A lysine on a helix of the putative monooxygenase YcnE stood out in the site occupied by an 84-residue minibinder, offering both a charged tip for salt bridges and a hydrocarbon stem for packing. All structures and outcomes described here were computed from models of the interface, and none was measured.

Target sequence: MVTLIARLPIVEGRMDEALAAFKALMPEVAKEEGTVLYSLNVEKGNPNTLVVVEQYRDKESLKFHSSTPYLKEFFEKSASFTSGKTEIVIMEEISGV

Starting binder: SSPKERAFRRAIELIDKLLFEPKSVDLGKVADEVIKLFELALGRPISEENKRKIREAVAIVLHDPEKAIGLIGEVESDVNRAMQ

Computed backbone of the complex, before any changes:
């Protein structure tokens, strides 16, 4: 499986806008056959940072997710509520339960 | 498997190195190599838009890997459909 962590720095005062954008996105992501996990989190000690923890069955499933029109729409909207560059780490899972 | 199917698989293998192991490929040459392999697989030129997406993905892969992955996913889908 492929694991991805995305850290989104959110503009102070725009967290509600960011959460609304994720609320629109996540039902579409839930329909993706190859997406095993899509978890939205707030970073402890950094309340303006959202963290998405993602798992995909394979590289092709990640390519599918990354090329969807609803994800492109999310990234276009994100310019209004992100304060800097989204940090992304892509990993190969060694072991999981 | 046919020569066209083998060219497509070779393109996918090179793409996977670009997207997930970018330090293992020559970023100065990889776009043209991918384009050549897709054109061999298709038997004709790929669209200028698909060439642009491949070149953009290479240009941004170290800074914006998710967007690079998305651009390449669009190209793979287009080429695969055109081969049907």
């Amino acid at each position: 499986m492929v694991t991805l962590i995305a850290r989104l720095p959110i503009v102070e005062g725009r967290m509600d806008e960011a959460l609304a954008a994720f609320k629109a996105l996540m039902p579409e992501v839930a329909k993706e056959e190859g997406t095993v996990l899509y978890s939205l989190n707030v970073e402890k000690g950094n309340p303006n940072t959202l963290v998405v923890v993602e798992q995909y069955r394979d590289k092709e499933s990640l390519k599918f997710h990354s090329s969807t029109p609803y994800l492109k729409e999310f990234f276009e909207k994100s310019a209004s509520f992100t304060s800097g560059k989204t940090e992304i780490v892509i990993m190969e899972e060694i072991s999981g339960v | 498997s046919s020569p066209k199917e083998r060219a497509f698989r070779r393109a996918i293998e090179l793409i996977d190195k670009l997207l997930f192991e970018p330090k293992s490929v020559d970023l100065g040459k990889v776009a043209d190599e991918v384009i050549k392999l897709f054109e061999l697989a298709l038997g004709r030129p790929i669209s200028e838009e698909n060439k642009r997406k491949i070149r953009e993905a290479v240009a941004i892969v170290l800074h914006d890997p998710e967007k690079a992955i998305g651009l390449i996913g669009e190209v793979e889908s287009d080429v695969n459909r055109a081969m049907q």

That lysine, target K63, formed salt bridges with binder D16 in helix 1 and E76 in helix 4. Nearby, binder F20 and I69 rested against target L62. Each mutant was made from, and compared with, the best binder so far, called the reference.

The first mutant combined L19->F in helix 1 with G70->L in helix 4. L19 had grazed target K63, and G70 target S66 and S67. The pair was predicted to destabilize the complex greatly, and no reliable binding arrangement emerged. Leucine may have needed more room than the target helix allowed, although its effect was not isolated.

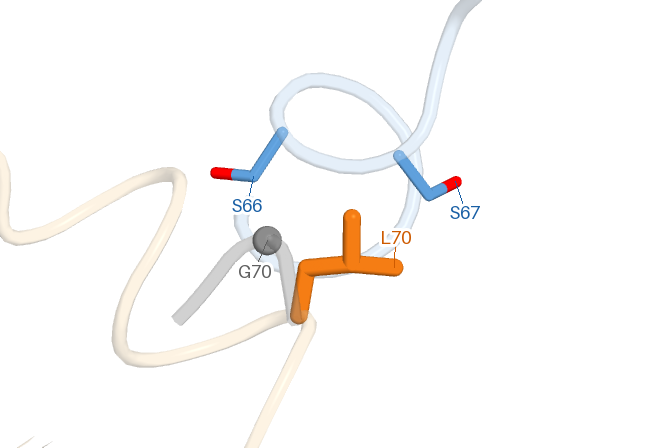
G70->L beside target S66 and S67, with the old residue gray, the new one orange and target residues blue. These views use one predicted model apiece and draw its polar contacts as dashes; the text counts only contacts that most of the models share.

F20->I and E76->D came next. F20 had packed against target K59, L62 and I90, while E76 lay along target K63. The modelled interface deteriorated sharply, leaving the binder's position uncertain. Both substitutions preserved general chemical character but shortened the side chain, so reach may have mattered.

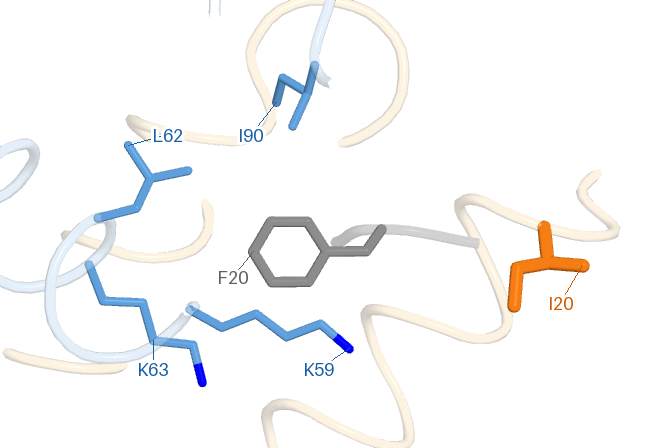
F20->I, overlaid on the reference pose, with target K59, L62, K63 and I90.

D16->R was paired with G70->Y. D16 had touched target K59 as well as K63, and G70 had faced the target serines. This mutant was predicted to be strongly deleterious and could not be placed with confidence. Arginine plausibly repelled the lysines, while tyrosine may have crowded the target helix.

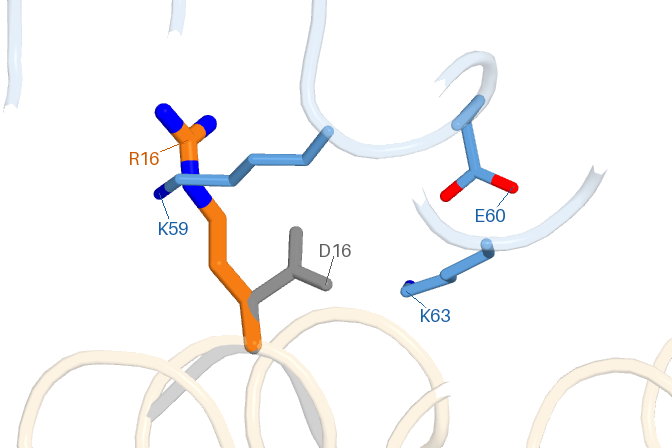
D16->R, overlaid on the reference pose, with target K59, E60 and K63.

Another mutant carried D16->Y, F20->Y, E74->N and E76->Q. F20 had lain against target L62 and its neighbours, D16 and E76 had paired with target K63, and E74 in helix 4 with target K72. Severe destabilization was predicted, with no dependable contacts to inspect. Removing the acidic partners of both lysines was a likely contributor.

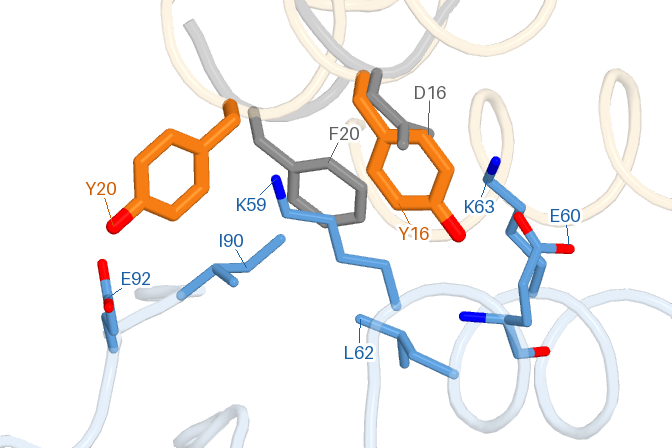
F20->Y and D16->Y, overlaid on the reference pose, with target K59, E60, L62, K63, I90 and E92.

F20->Q, H63->Y, E66->Q and I69->Y were then combined. F20 and I69 had shared target L62, H63 in helix 3 had made a backbone hydrogen bond to target loop residue K85, and E66 in helix 4 had met target F75 and I88. The modelled interface deteriorated greatly and lacked a trustworthy geometry. Added polarity at position 20 and bulk at 69 may have spoiled the nonpolar packing.

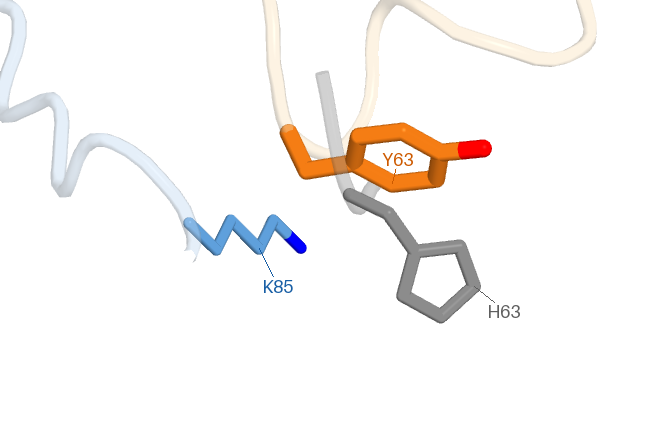
H63->Y, overlaid on the reference pose, with target K85.

F20->R alone replaced the ring lying against target K59, L62 and I90. It was predicted to be highly deleterious, and the binder's placement became unreliable. Here the loss belonged to one position: a positive charge probably suited neither the hydrophobic patch nor the lysines bordering it.

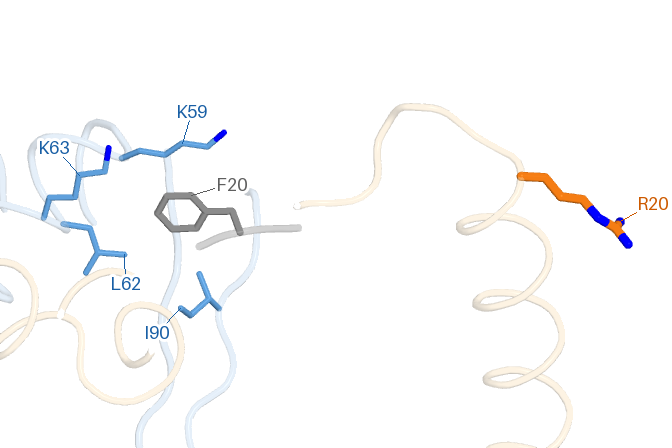
F20->R, overlaid on the reference pose, with target K59, L62, K63 and I90.

I12->D altered a helix 1 residue that had lightly touched target E60 and K63. The substitution was predicted to destabilize the complex. D12 formed a salt bridge with target K63 but lay near the negative E60. Binder E66 also gained a hydrogen bond to target H65 and lost its packing against target I88. Repulsion and lost packing may have outweighed the new polar contacts.

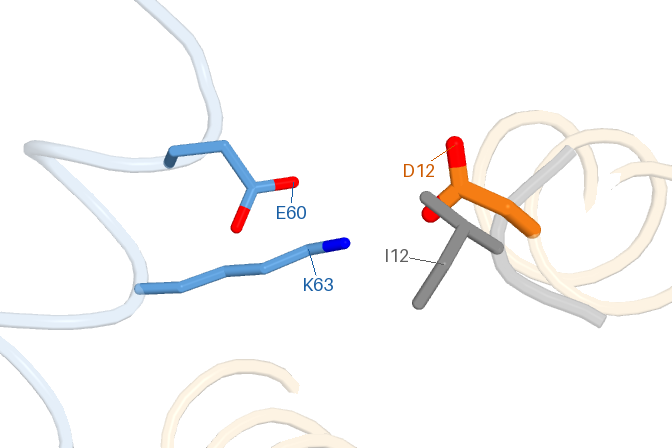
I12->D with target E60 and K63.

D16->Q accompanied I69->L. D16 had engaged target K59 and K63, and I69 had nestled against target L62, K63 and S66. The prediction was of a much less stable complex, without a well-defined arrangement. Glutamine could not preserve the salt bridge, and leucine's different branching may have fitted poorly, but the effects were not separable.

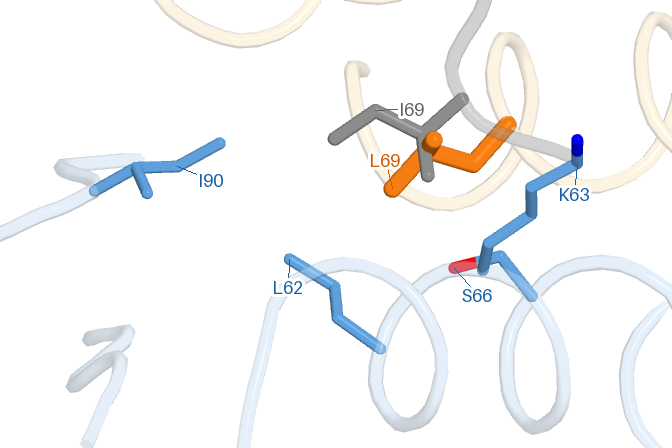
I69->L with target L62, K63, S66 and I90.

F20->D and G70->L changed the ring over target L62 and I90 and the glycine beside target S66 and S67. Together they were predicted to be strongly deleterious, and no convincing binding mode remained. Burying a carboxylate is generally costly, and crowding at position 70 could have added to that penalty.

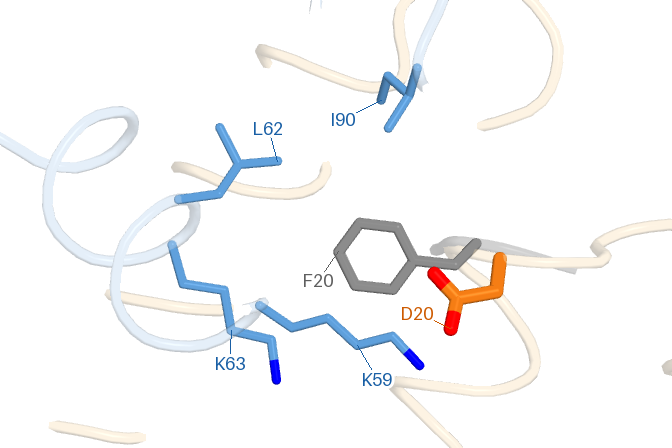
F20->D, overlaid on the reference pose, with target K59, L62, K63 and I90.

F8->K in helix 1 and L62->E in helix 3 replaced binder residues that made no consistent contact with the target. The modelled interface improved, and this mutant became the reference. Neither new residue engaged the target steadily, so the contacts did not explain the gain.

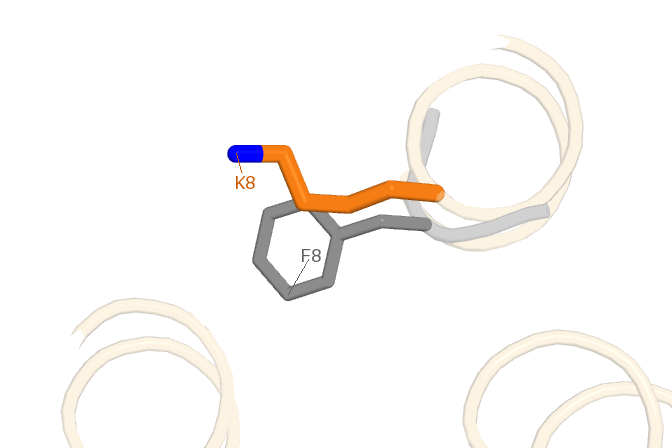
F8->K on the binder.

I12->L and L19->V followed, both in helix 1. I12 had brushed target E60 and K63, and L19 only K63. Marked destabilization was predicted. The binder shifted, leaving L12 without a steady partner and V19 just reaching target I90. Binder D16 left target K59 and E60, and binder H63 traded its hydrogen bond to target K85 for packing. Binder P65 and E66 gained contacts with target I90 and L4, respectively. The original peripheral residues may have helped set the binder's orientation.

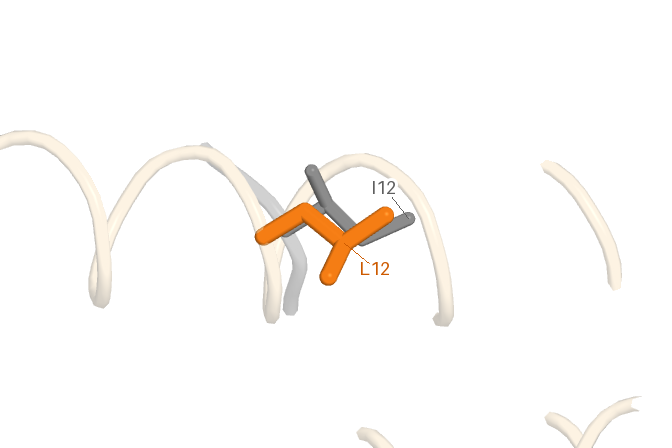
I12->L, with the earlier binder overlaid on the mutant's pose.

G28->A, in a loop with no steady target contact, was combined with P65->Q in helix 4, where proline had rested on target I88. The pair was predicted to be beneficial, and both were carried forward. A28 still had no regular partner, while Q65 packed against target I90 and binder E74 gained contact with target S67. Helix 4 may have seated better, though neither substitution was tested alone.

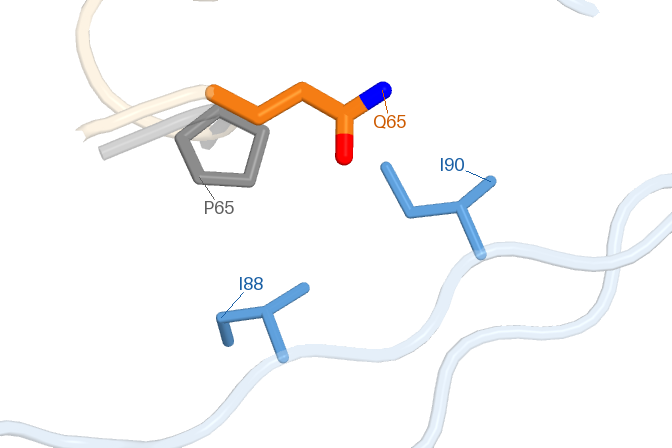
P65->Q with target I88 and I90.

L19->D and E76->W both concerned target K63, which L19 had skimmed and E76 had held in a salt bridge. The modelled interface deteriorated severely, and its geometry was left in doubt. Tryptophan could not supply the lost charge, and aspartate may have been poorly accommodated beside the nonpolar patch.

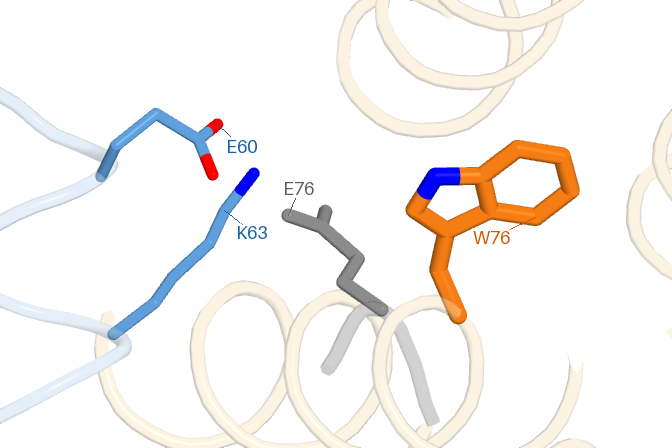
E76->W, overlaid on the reference pose, with target E60 and K63.

E66->F changed only the glutamate lying against target F75 and I88. It was predicted to stabilize the complex and entered the reference. The ring kept those partners and also reached target L4, S66 and L71, although binder F20 lost its packing with target I90, and binder I69 with target S66. A hydrophobic side chain probably suited this largely nonpolar pocket better than a carboxylate.

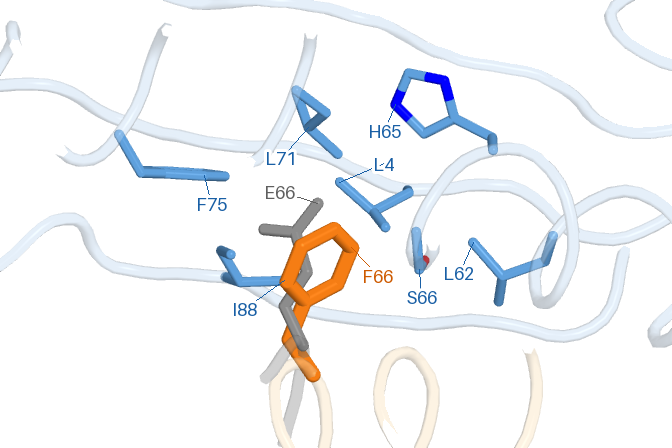
E66->F with target L4, L62, H65, S66, L71, F75 and I88.

L18->F, R44->K, H63->D and F66->I were introduced together. L18 in helix 1 and R44 in a loop had lacked steady target contacts, H63 by now only grazed target K85, and F66 occupied the nonpolar pocket. The combination was predicted to be beneficial and became the reference. D63 restored the backbone hydrogen bond to target K85. I66 retained target F75 and I88, while binder F20 regained target I90 and binder I69 regained target S66. Binder E74 lost its packing with target S67. The smaller hydrophobic residue may have let its neighbours settle, but the credit could not be assigned to one substitution.

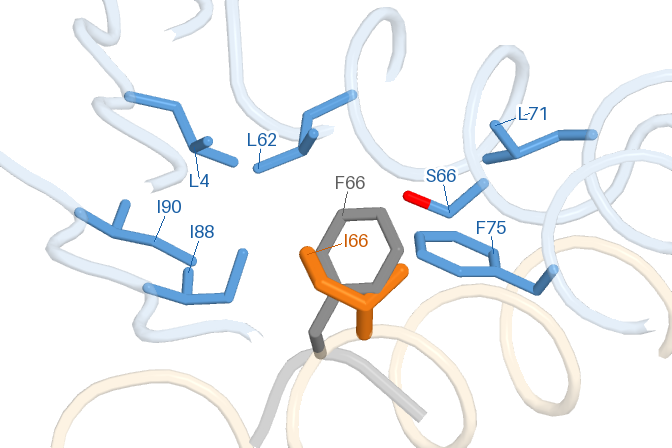
F66->I with target L4, L62, S66, L71, F75, I88 and I90.

G70->E, I72->E, G73->L and E76->R all lay in helix 4. G70, I72 and G73 had lightly contacted target K63, with the glycines also near target S67, while E76 had paired with that lysine. The mutant was predicted to destabilize the complex greatly and gave no credible placement. Larger residues at the glycines may have forced the helices apart, and arginine probably repelled the lysine.

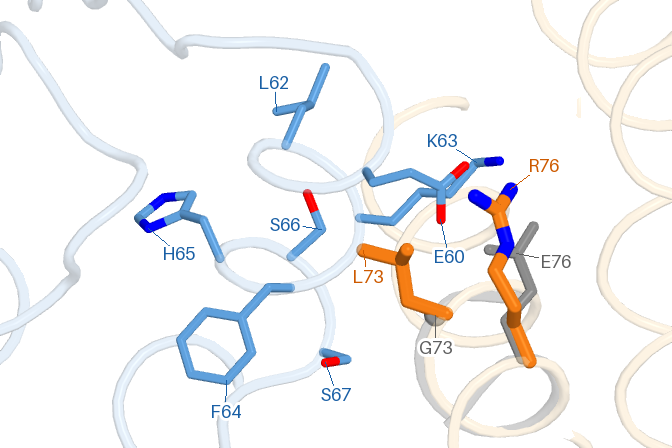
E76->R and G73->L, overlaid on the reference pose, with target residues including E60, K63, S66 and S67.

The best design overall therefore carried F8->K, L18->F, G28->A, R44->K, L62->E, H63->D, P65->Q and E66->I. Its interface was confidently modelled and greatly improved over that of the starting binder.

Final binder: SSPKERAKRRAIELIDKFLFEPKSVDLAKVADEVIKLFELALGKPISEENKRKIREAVAIVEDDQIKAIGLIGEVESDVNRAMQ

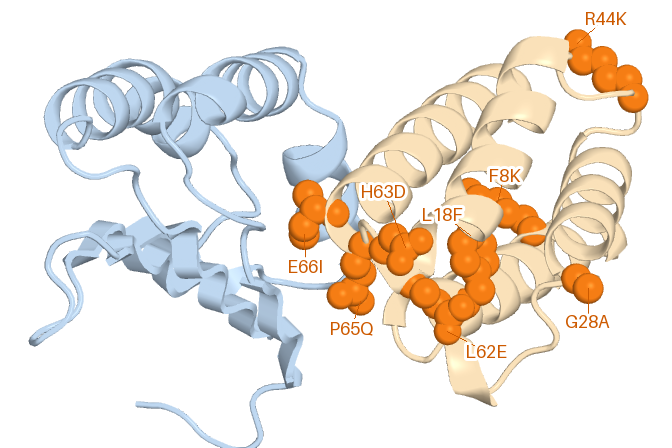
The final complex, with the target pale blue, the binder pale orange and side chains that differ from the start as orange spheres.

Overall, the predictions favored a hydrophobic centre bordered by acidic residues. Binder F20 covered target K59, L62 and I90, and binder I69 fitted against target L62, K63 and S66. At binder position 66, facing target F75 and I88, a nonpolar side chain was preferred, with isoleucine in the best design. Around this centre, binder D16 and E76 paired with target K63, and binder E74 with target K72. Binder Q65 lay against target I90, and binder D63 made a backbone hydrogen bond to target K85, as histidine had also done.

The models argued most directly against arginine at binder position 20 and aspartate at 12. Mutants that enlarged G70, altered L19 or I69, or replaced the salt-bridging acids also fared badly, though always with more than one substitution present. The predictions thus favored keeping the ring at 20, the acids facing the target lysines, and glycine where the binder and target helices met.